Our target is a DUF6968 domain-containing protein from Streptomyces.

Target sequence: MKNHAVIATRRLEAVARDGATFPVTLQLGAPYPDPDPAGDWICPCRLDGLSETTYEIHGVDGIQALALAADVLGSRLTEAAQDRGLTFTWGGESGLSASEVLLRPHTAGR

Starting nanobody, numbered sequentially along the chain: QVQLQESGGGLVQTGGSLRLSCKASGRTSDILTMAWSRQAPGKQREFVASITIFGDFTYYSGSVKGRFTVSRDNAKETVYLQMNDLKPEDSAVYYCAATHEVSLGRNDRRYQYWGRGTQVTVSS

Predicted complex (target, then binder):
């Protein structure tokens, strides 16, 4: 399923151990009804630069599907960072871990 | 390929408890969700519960919510279904399922791997 409106993005620069950099873009799409009559919802999400896959995240309603899609983005980003030794640059700040670039902006006391 | 093997089924009286296990083997590294479904004679297979590999997010069908608990042990690649306060209408073959997708929904079509099932019989 590729024809979904993107509703949120986060653009990062990934930095490998050897200093090589490449763009990573996290995307959340608008939740939509599962065409199966079960009444479930699907939220698409992507990690451009780390995967070519559009994940289709299933939930019992659009809120659950969306919340779980955000968690999937976090889980997959963390896994890739651990596997490949990545840190991230976001908003002009470098040396960030996967957890530091997920879910919220930089906070006081960083 | 992934193989799933259920165990722990049997005969139990109404109001009793039973714990099912499902062990995954083979190429399990890409599995993101495991689930339980059940099928009674003459009925369609129905979703029971699911659990994600990360965060241990769970979902239950309305008919079992509050009575059944799904859990897992990553180190053993095993998912459990604790069934309490069992009723005769819970009698069914219980199937374990797994998918590469993240799913907390009721849609069994999203699961690629299925076990052979284990019989649960709840007597009056």
């Amino acid at each position: 399923m590729k024809n979904h409106a993107v509703i949120a993005t986060r653009r990062l620069e990934a930095v490998a151990r050897d200093g090589a950099t490449f763009p990573v873009t996290l995307q959340l799409g608008a939740p939509y009804p599962d065409p199966d009559p079960a009444g479930d919802w699907i939220c698409p999400c992507r990690l451009d630069g780390l995967s070519e896959t559009t994940y289709e995240i299933h939930g019992v309603d659009g809120i659950q599907a969306l919340a779980l899609a955000a968690d999937v983005l976090g889980s997959r980003l963390t896994e890739a960072a651990q596997d490949r030794g990545l840190t991230f640059t976001w908003g002009g700040e470098s040396g960030l871990s996967a957890s530091e670039v997920l879910l919220r902006p930089h906070t006081a006391g960083r | 390929q992934v193989q799933l093997q259920e165990s722990g089924g049997g005969l139990v009286q109404t109001g009793g408890s039973l714990r099912l296990s499902c062990k995954a083997s083979g190429r399990t590294s890409d599995i993101l969700t495991m689930a339980w479904s059940r099928q009674a004679p003459g009925k369609q297979r129905e979703f029971v519960a699911s659990i994600t590999i990360f965060g241990d997010f769970t979902y239950y069908s309305g008919s079992v919510k509050g009575r059944f608990t799904v859990s897992r042990d990553n180190a053993k690649e095993t998912v459990y279904l604790q069934m309490n306060d069992l009723k005769p209408e819970d009698s069914a073959v219980y199937y374990c399922a797994a998918t590469h997708e993240v799913s907390l929904g009721r849609n069994d079509r999203r699961y690629q791997y299925w076990g052979r099932g284990t019989q649960v019989t709840v007597s009056s």

Every structure and binding effect here is a model's prediction, and none should be taken as an experimental finding.

We begin with G105E, where predicted binding deteriorates relative to the starting design. This CDR3 glycine brushes the target's D40, H58, G59 and V60, and with glutamate the model finds no reliable binding pose. A larger, acidic side chain may be unwelcome so near D40.

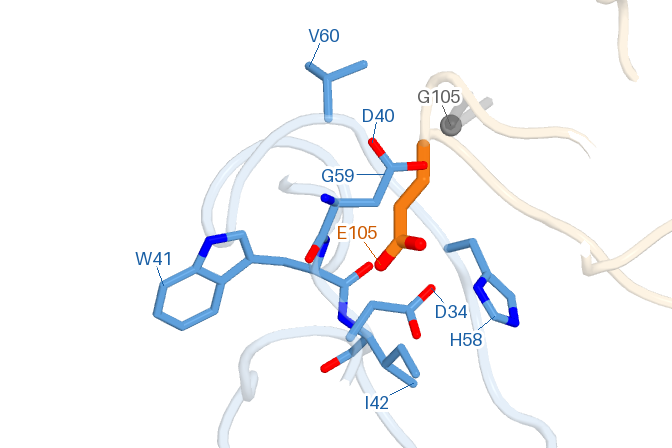
G105E overlaid on the earlier pose near target D40, H58 and V60, with the old side chain gray, the new one orange and target residues blue. Here and below, any dashes link polar atoms that lie close in one sampled model; some don't hold up in repeat predictions, and the text doesn't count them.

After L104S, the modelled interface is less stable. The leucine rests against the target's Q64 and L68, while its backbone hydrogen-bonds to that of target H58. The serine mutant cannot be placed with confidence, perhaps because a small polar group leaves that surface uncovered.

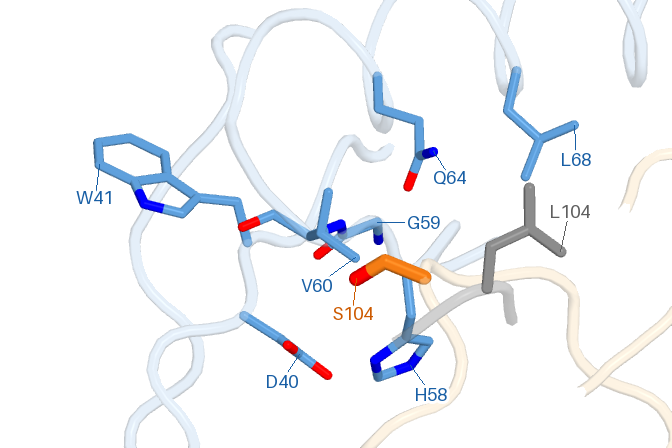
L104S overlaid on the earlier pose, with target H58, Q64 and L68.

So how does S103A compare? It is predicted to bind about the same. Serine lies against the target's H58 and alanine only grazes it, so the hydroxyl seems to add little. We keep the serine.

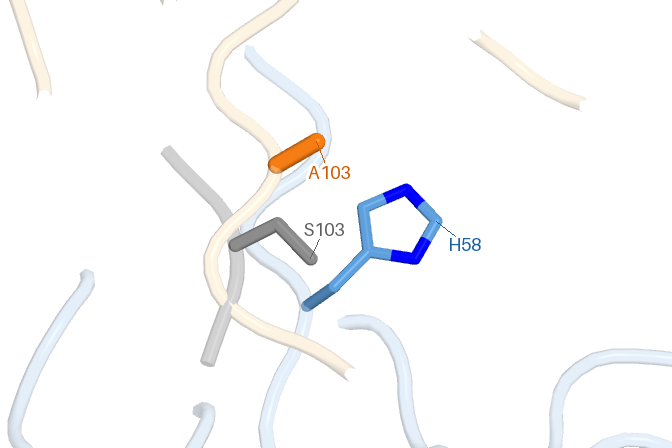
S103A beside target H58.

R106I is expected to leave the binder better able to bind. Arginine forms a salt bridge with the target's D40 and hydrogen-bonds to the backbone of target A38. Isoleucine gives those up, retaining just the bond from its own backbone to D40. The contacts don't explain the gain, though a branched side chain might steady the loop. We carry R106I forward.

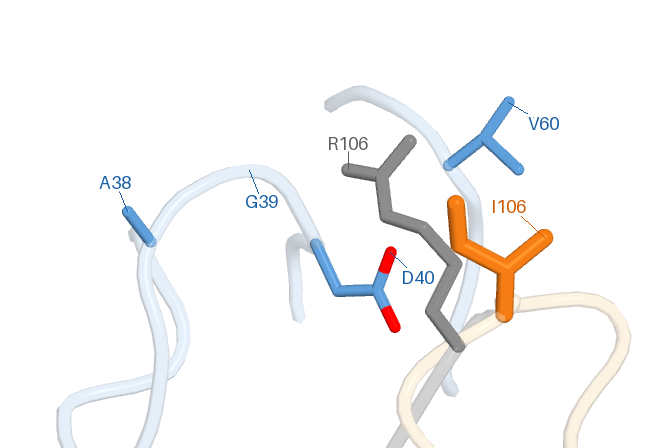
R106I with target A38, D40 and V60.

For G55N, in CDR2, predicted binding deteriorates sharply against the best design so far. The glycine only skims S75 on the target's helix, and asparagine yields no convincing pose. The loop may need glycine's small size or its unusual backbone freedom.

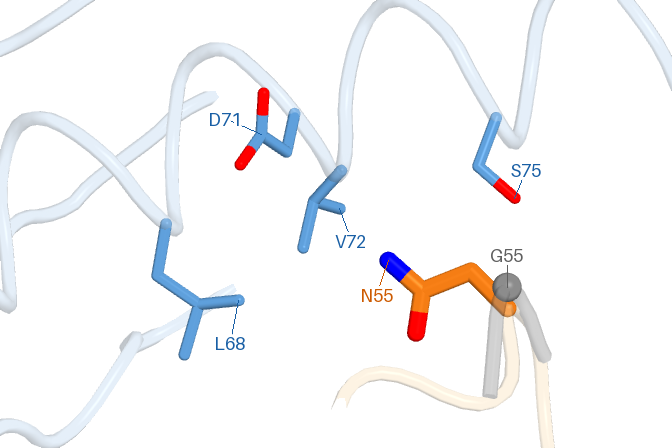
G55N overlaid on the earlier pose, with target D71, V72 and S75.

With R110Y, the computed interface is far less stable. This CDR3 arginine pairs with the target's D34 and leans on its H58. Tyrosine has no positive charge to offer the aspartate, which may be why no dependable pose emerges.

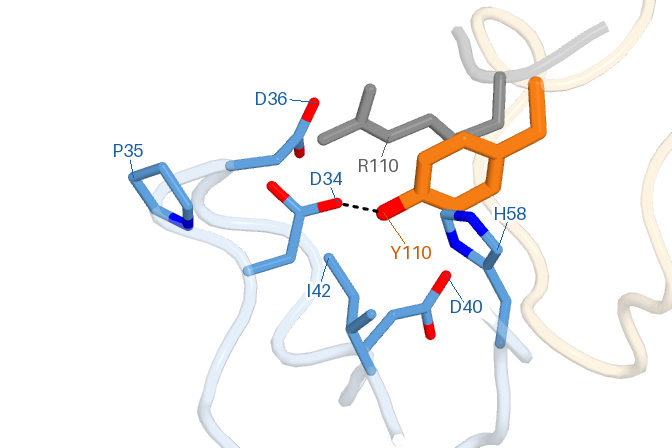
R110Y with target D34, D36 and H58.

Now take F57Y: this mutant is predicted to bind tighter. The CDR2 phenylalanine sits against the target's L68 and D71. Tyrosine preserves that packing and adds a hydrogen bond to D71, so its hydroxyl appears to suit a spot where a greasy residue adjoins an acid. F57Y joins R106I in the best design so far.

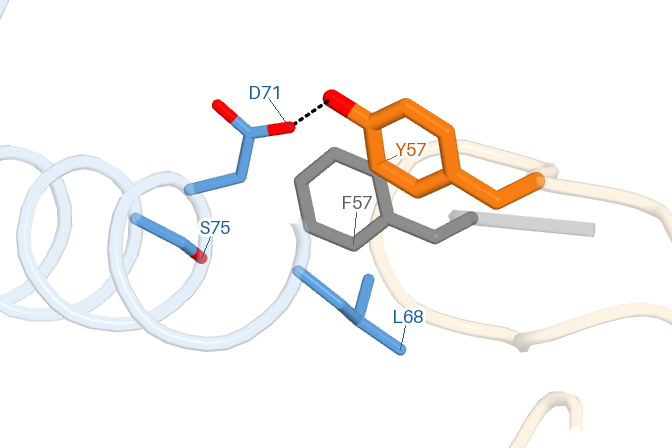
F57Y with target L68, D71 and S75.

F54I is expected to leave the binder about as able to bind as before. In the current design, phenylalanine covers the target's D71, V72 and S75, whereas isoleucine reaches only S75. The ring's wider coverage therefore seems dispensable, but with nothing gained, F54 stays.

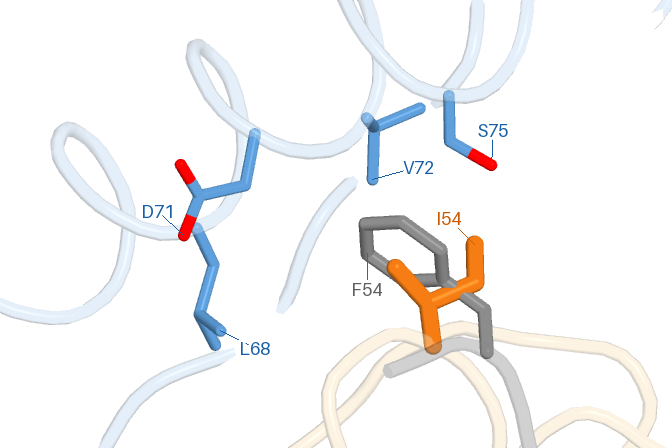
F54I with target D71, V72 and S75.

Next comes Y59L, and predicted binding falls steeply. The binder's tyrosine lies against the target's V60, and with leucine the model cannot settle on a pose. Leucine is hydrophobic too, so the reach or flat shape of the ring may be what counts.

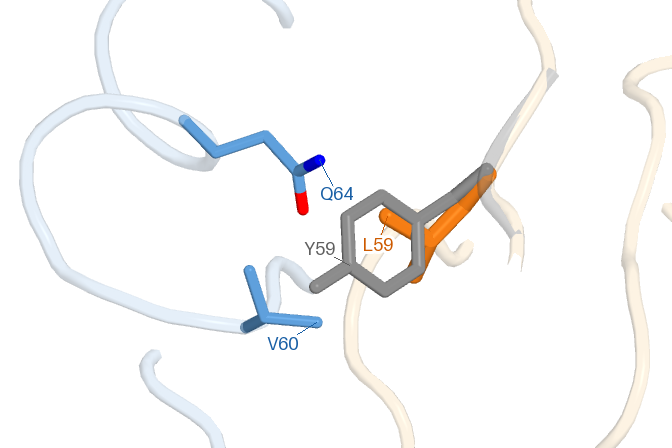
Y59L overlaid on the earlier pose, with target V60 and Q64.

After I106M, the modelled interface is much less stable. The isoleucine's contribution is a backbone hydrogen bond to the target's D40, which methionine could in principle make too, yet the mutant has no trustworthy pose. The contacts leave this unexplained, but hydrophobicity alone is apparently not enough.

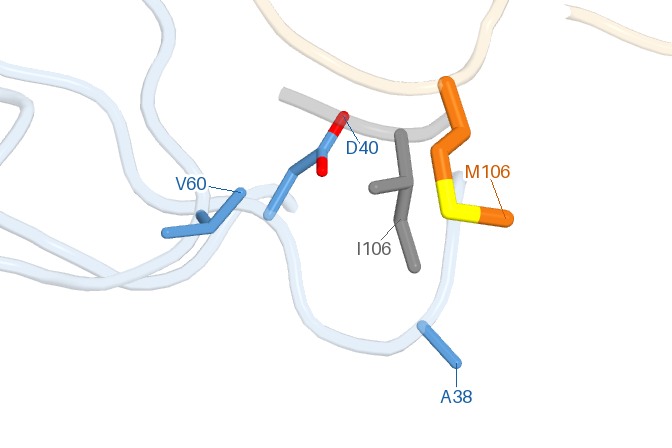
I106M with target A38, D40 and V60.

And V102K versus the best design so far? It is predicted to bind far more weakly. Valine nestles among the target's I57, L68 and V72, and its backbone pairs with that of target H58. Lysine would push a long, charged chain into this hydrophobic patch, a likely reason the model finds no clear placement.

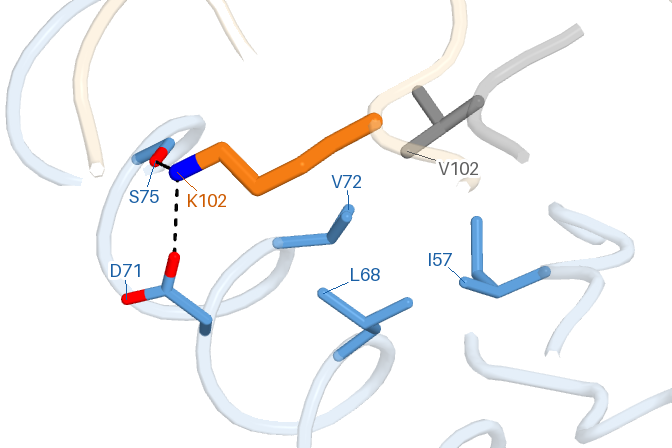
V102K with target I57, L68 and V72.

G105A is expected to leave the binder much less able to bind. The glycine passes lightly over the target's D40, H58, G59, V60 and Q64, and even an added methyl leaves the pose uncertain. Since glutamate also fared poorly, charge cannot be the whole story. I would infer a tight space, or a turn that needs glycine.

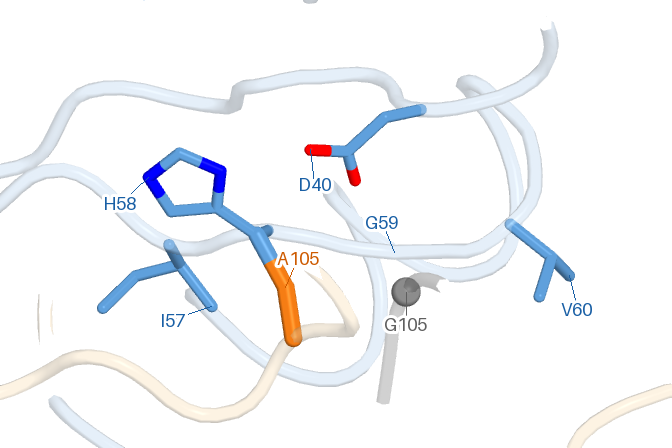
G105A with target D40, H58, G59 and V60.

With N107A, predicted binding deteriorates. Asparagine hydrogen-bonds to the target's D34 and touches its A38. Alanine retains the backbone bond to target D40 and rests on target D36, while the binder's I106 picks up contact with A38. Those new contacts apparently do not make up for losing a polar side chain in this acidic loop.

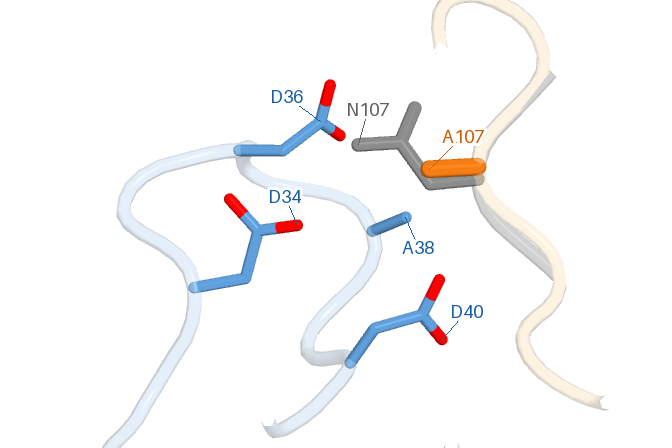
N107A with target D34, D36, A38 and D40.

Over in CDR1, L32E gives a computed interface that is more stable. Leucine hardly reaches the target's R76, but glutamate forms a salt bridge with it, the probable source of the gain. Meanwhile the binder's N107 loses its hydrogen bond to target D34, so that particular bond looks negotiable. We keep L32E alongside R106I and F57Y.

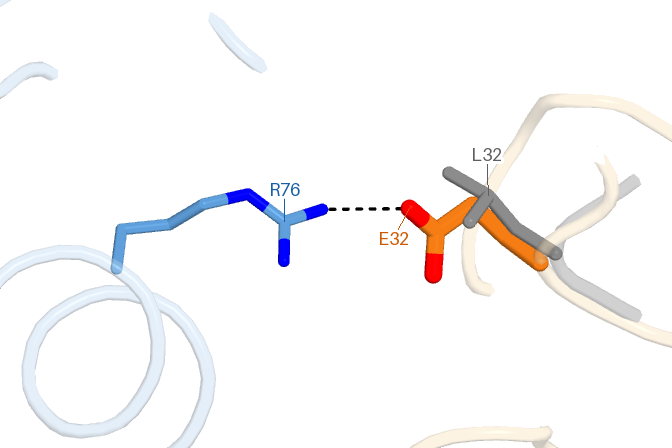
L32E beside target R76.

Then there is V102G, predicted to bind far more weakly. Glycine removes the side chain that fits against the target's I57, L68 and V72, and may loosen the backbone pairing with its H58. No firm pose is found. Taken with the lysine result, this suggests the patch needs filling with something compact and nonpolar.

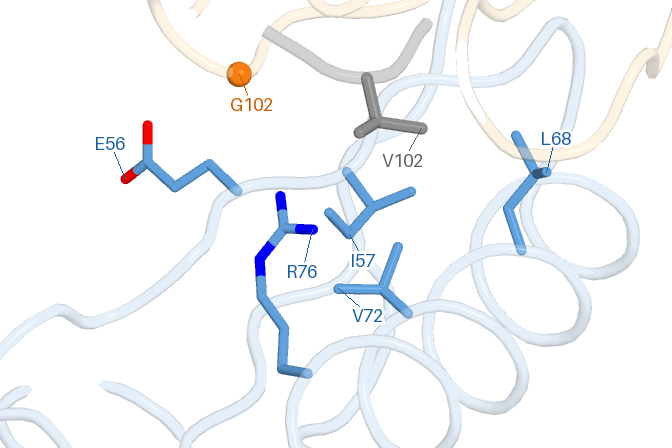
V102G overlaid on the earlier pose, with target I57, L68 and V72.

I106N is expected to leave the binder far less able to bind. Both residues make the same backbone hydrogen bond to the target's D40, so again the contacts are no guide. Isoleucine outdoes arginine, methionine and asparagine here, and it alone branches right next to the backbone. That could help shape the loop, but it remains a guess.

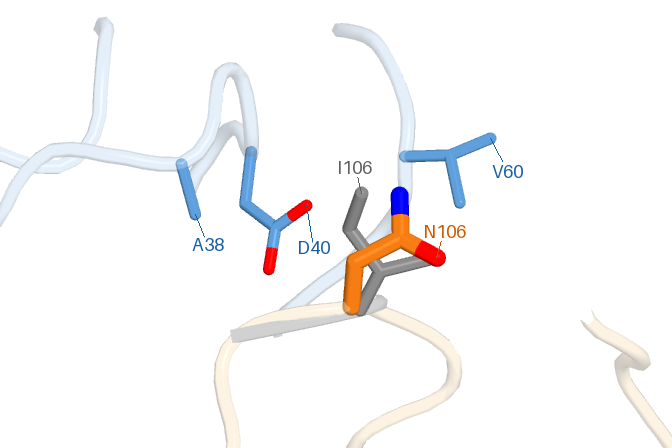
I106N with target A38, D40 and V60.

For L104Y, predicted binding drops heavily. Leucine fits against the target's Q64 and L68 and pairs backbones with its H58, while the tyrosine mutant has no reliable pose. With serine apparently too small and tyrosine perhaps too bulky, the site seems to prefer a medium-sized aliphatic group.

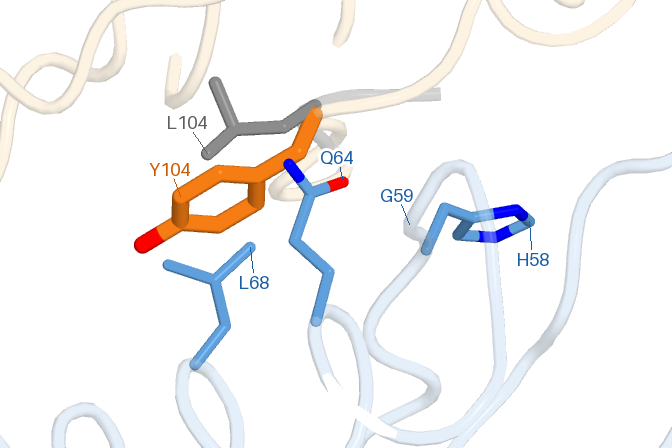
L104Y overlaid on the earlier pose, with target H58, Q64 and L68.

After R109Y, the modelled interface is less stable. Arginine lies along the target's D36 and forms a salt bridge with it. Tyrosine still touches D36 and hydrogen-bonds to target D34, and the binder's N107 regains its own bond to D34. These neutral bonds seem a poor trade for the charge pair, so arginine stays.

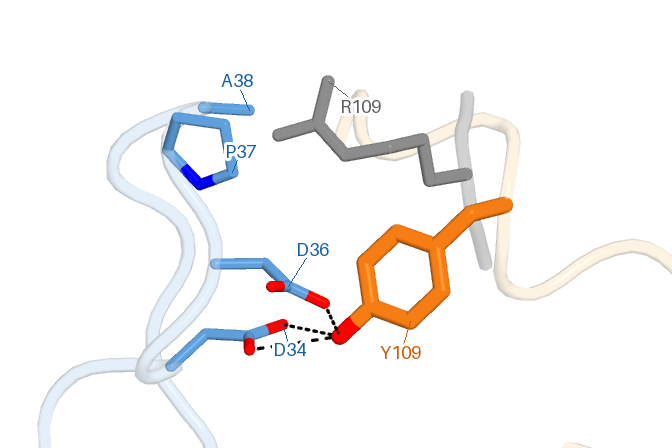
R109Y with target D34, D36 and P37.

The best design overall, then, carries L32E/F57Y/R106I. It is predicted to bind far better than the starting nanobody, and its interface is modelled with confidence.

Final sequence: QVQLQESGGGLVQTGGSLRLSCKASGRTSDIETMAWSRQAPGKQREFVASITIFGDYTYYSGSVKGRFTVSRDNAKETVYLQMNDLKPEDSAVYYCAATHEVSLGINDRRYQYWGRGTQVTVSS

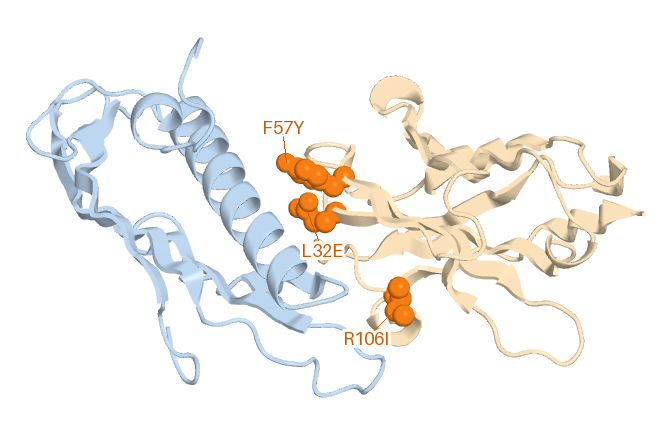
The final complex, with the target pale blue, the binder pale orange and the side chains changed from the start as orange spheres.

So what does this target want? The predictions favor a CDR3 that pairs its backbone with target H58, using compact hydrophobic side chains at binder V102 and L104 to cover the target's I57, Q64, L68 and V72. They favor glycine at binder positions 55 and 105, and isoleucine at 106, though the reason for that isoleucine is unclear.

Around this core, they favor matching the target's charges. The binder's R109 and R110 meet target D36 and D34, its N107 supplies a polar group in the same acidic loop, and its E32 meets target R76. In CDR2, tyrosine at 57 offers a hydrogen bond to target D71, and tyrosine at 59 covers target V60. Binder positions 54 and 103 tolerate the modest changes tried.

What the predictions discourage is enlarging either glycine, charging or emptying position 102, moving far from leucine's size at 104, losing the ring at 59, or trading the arginines at 109 and 110 for tyrosine. And as R106I shows, a salt bridge in the model is not always worth keeping.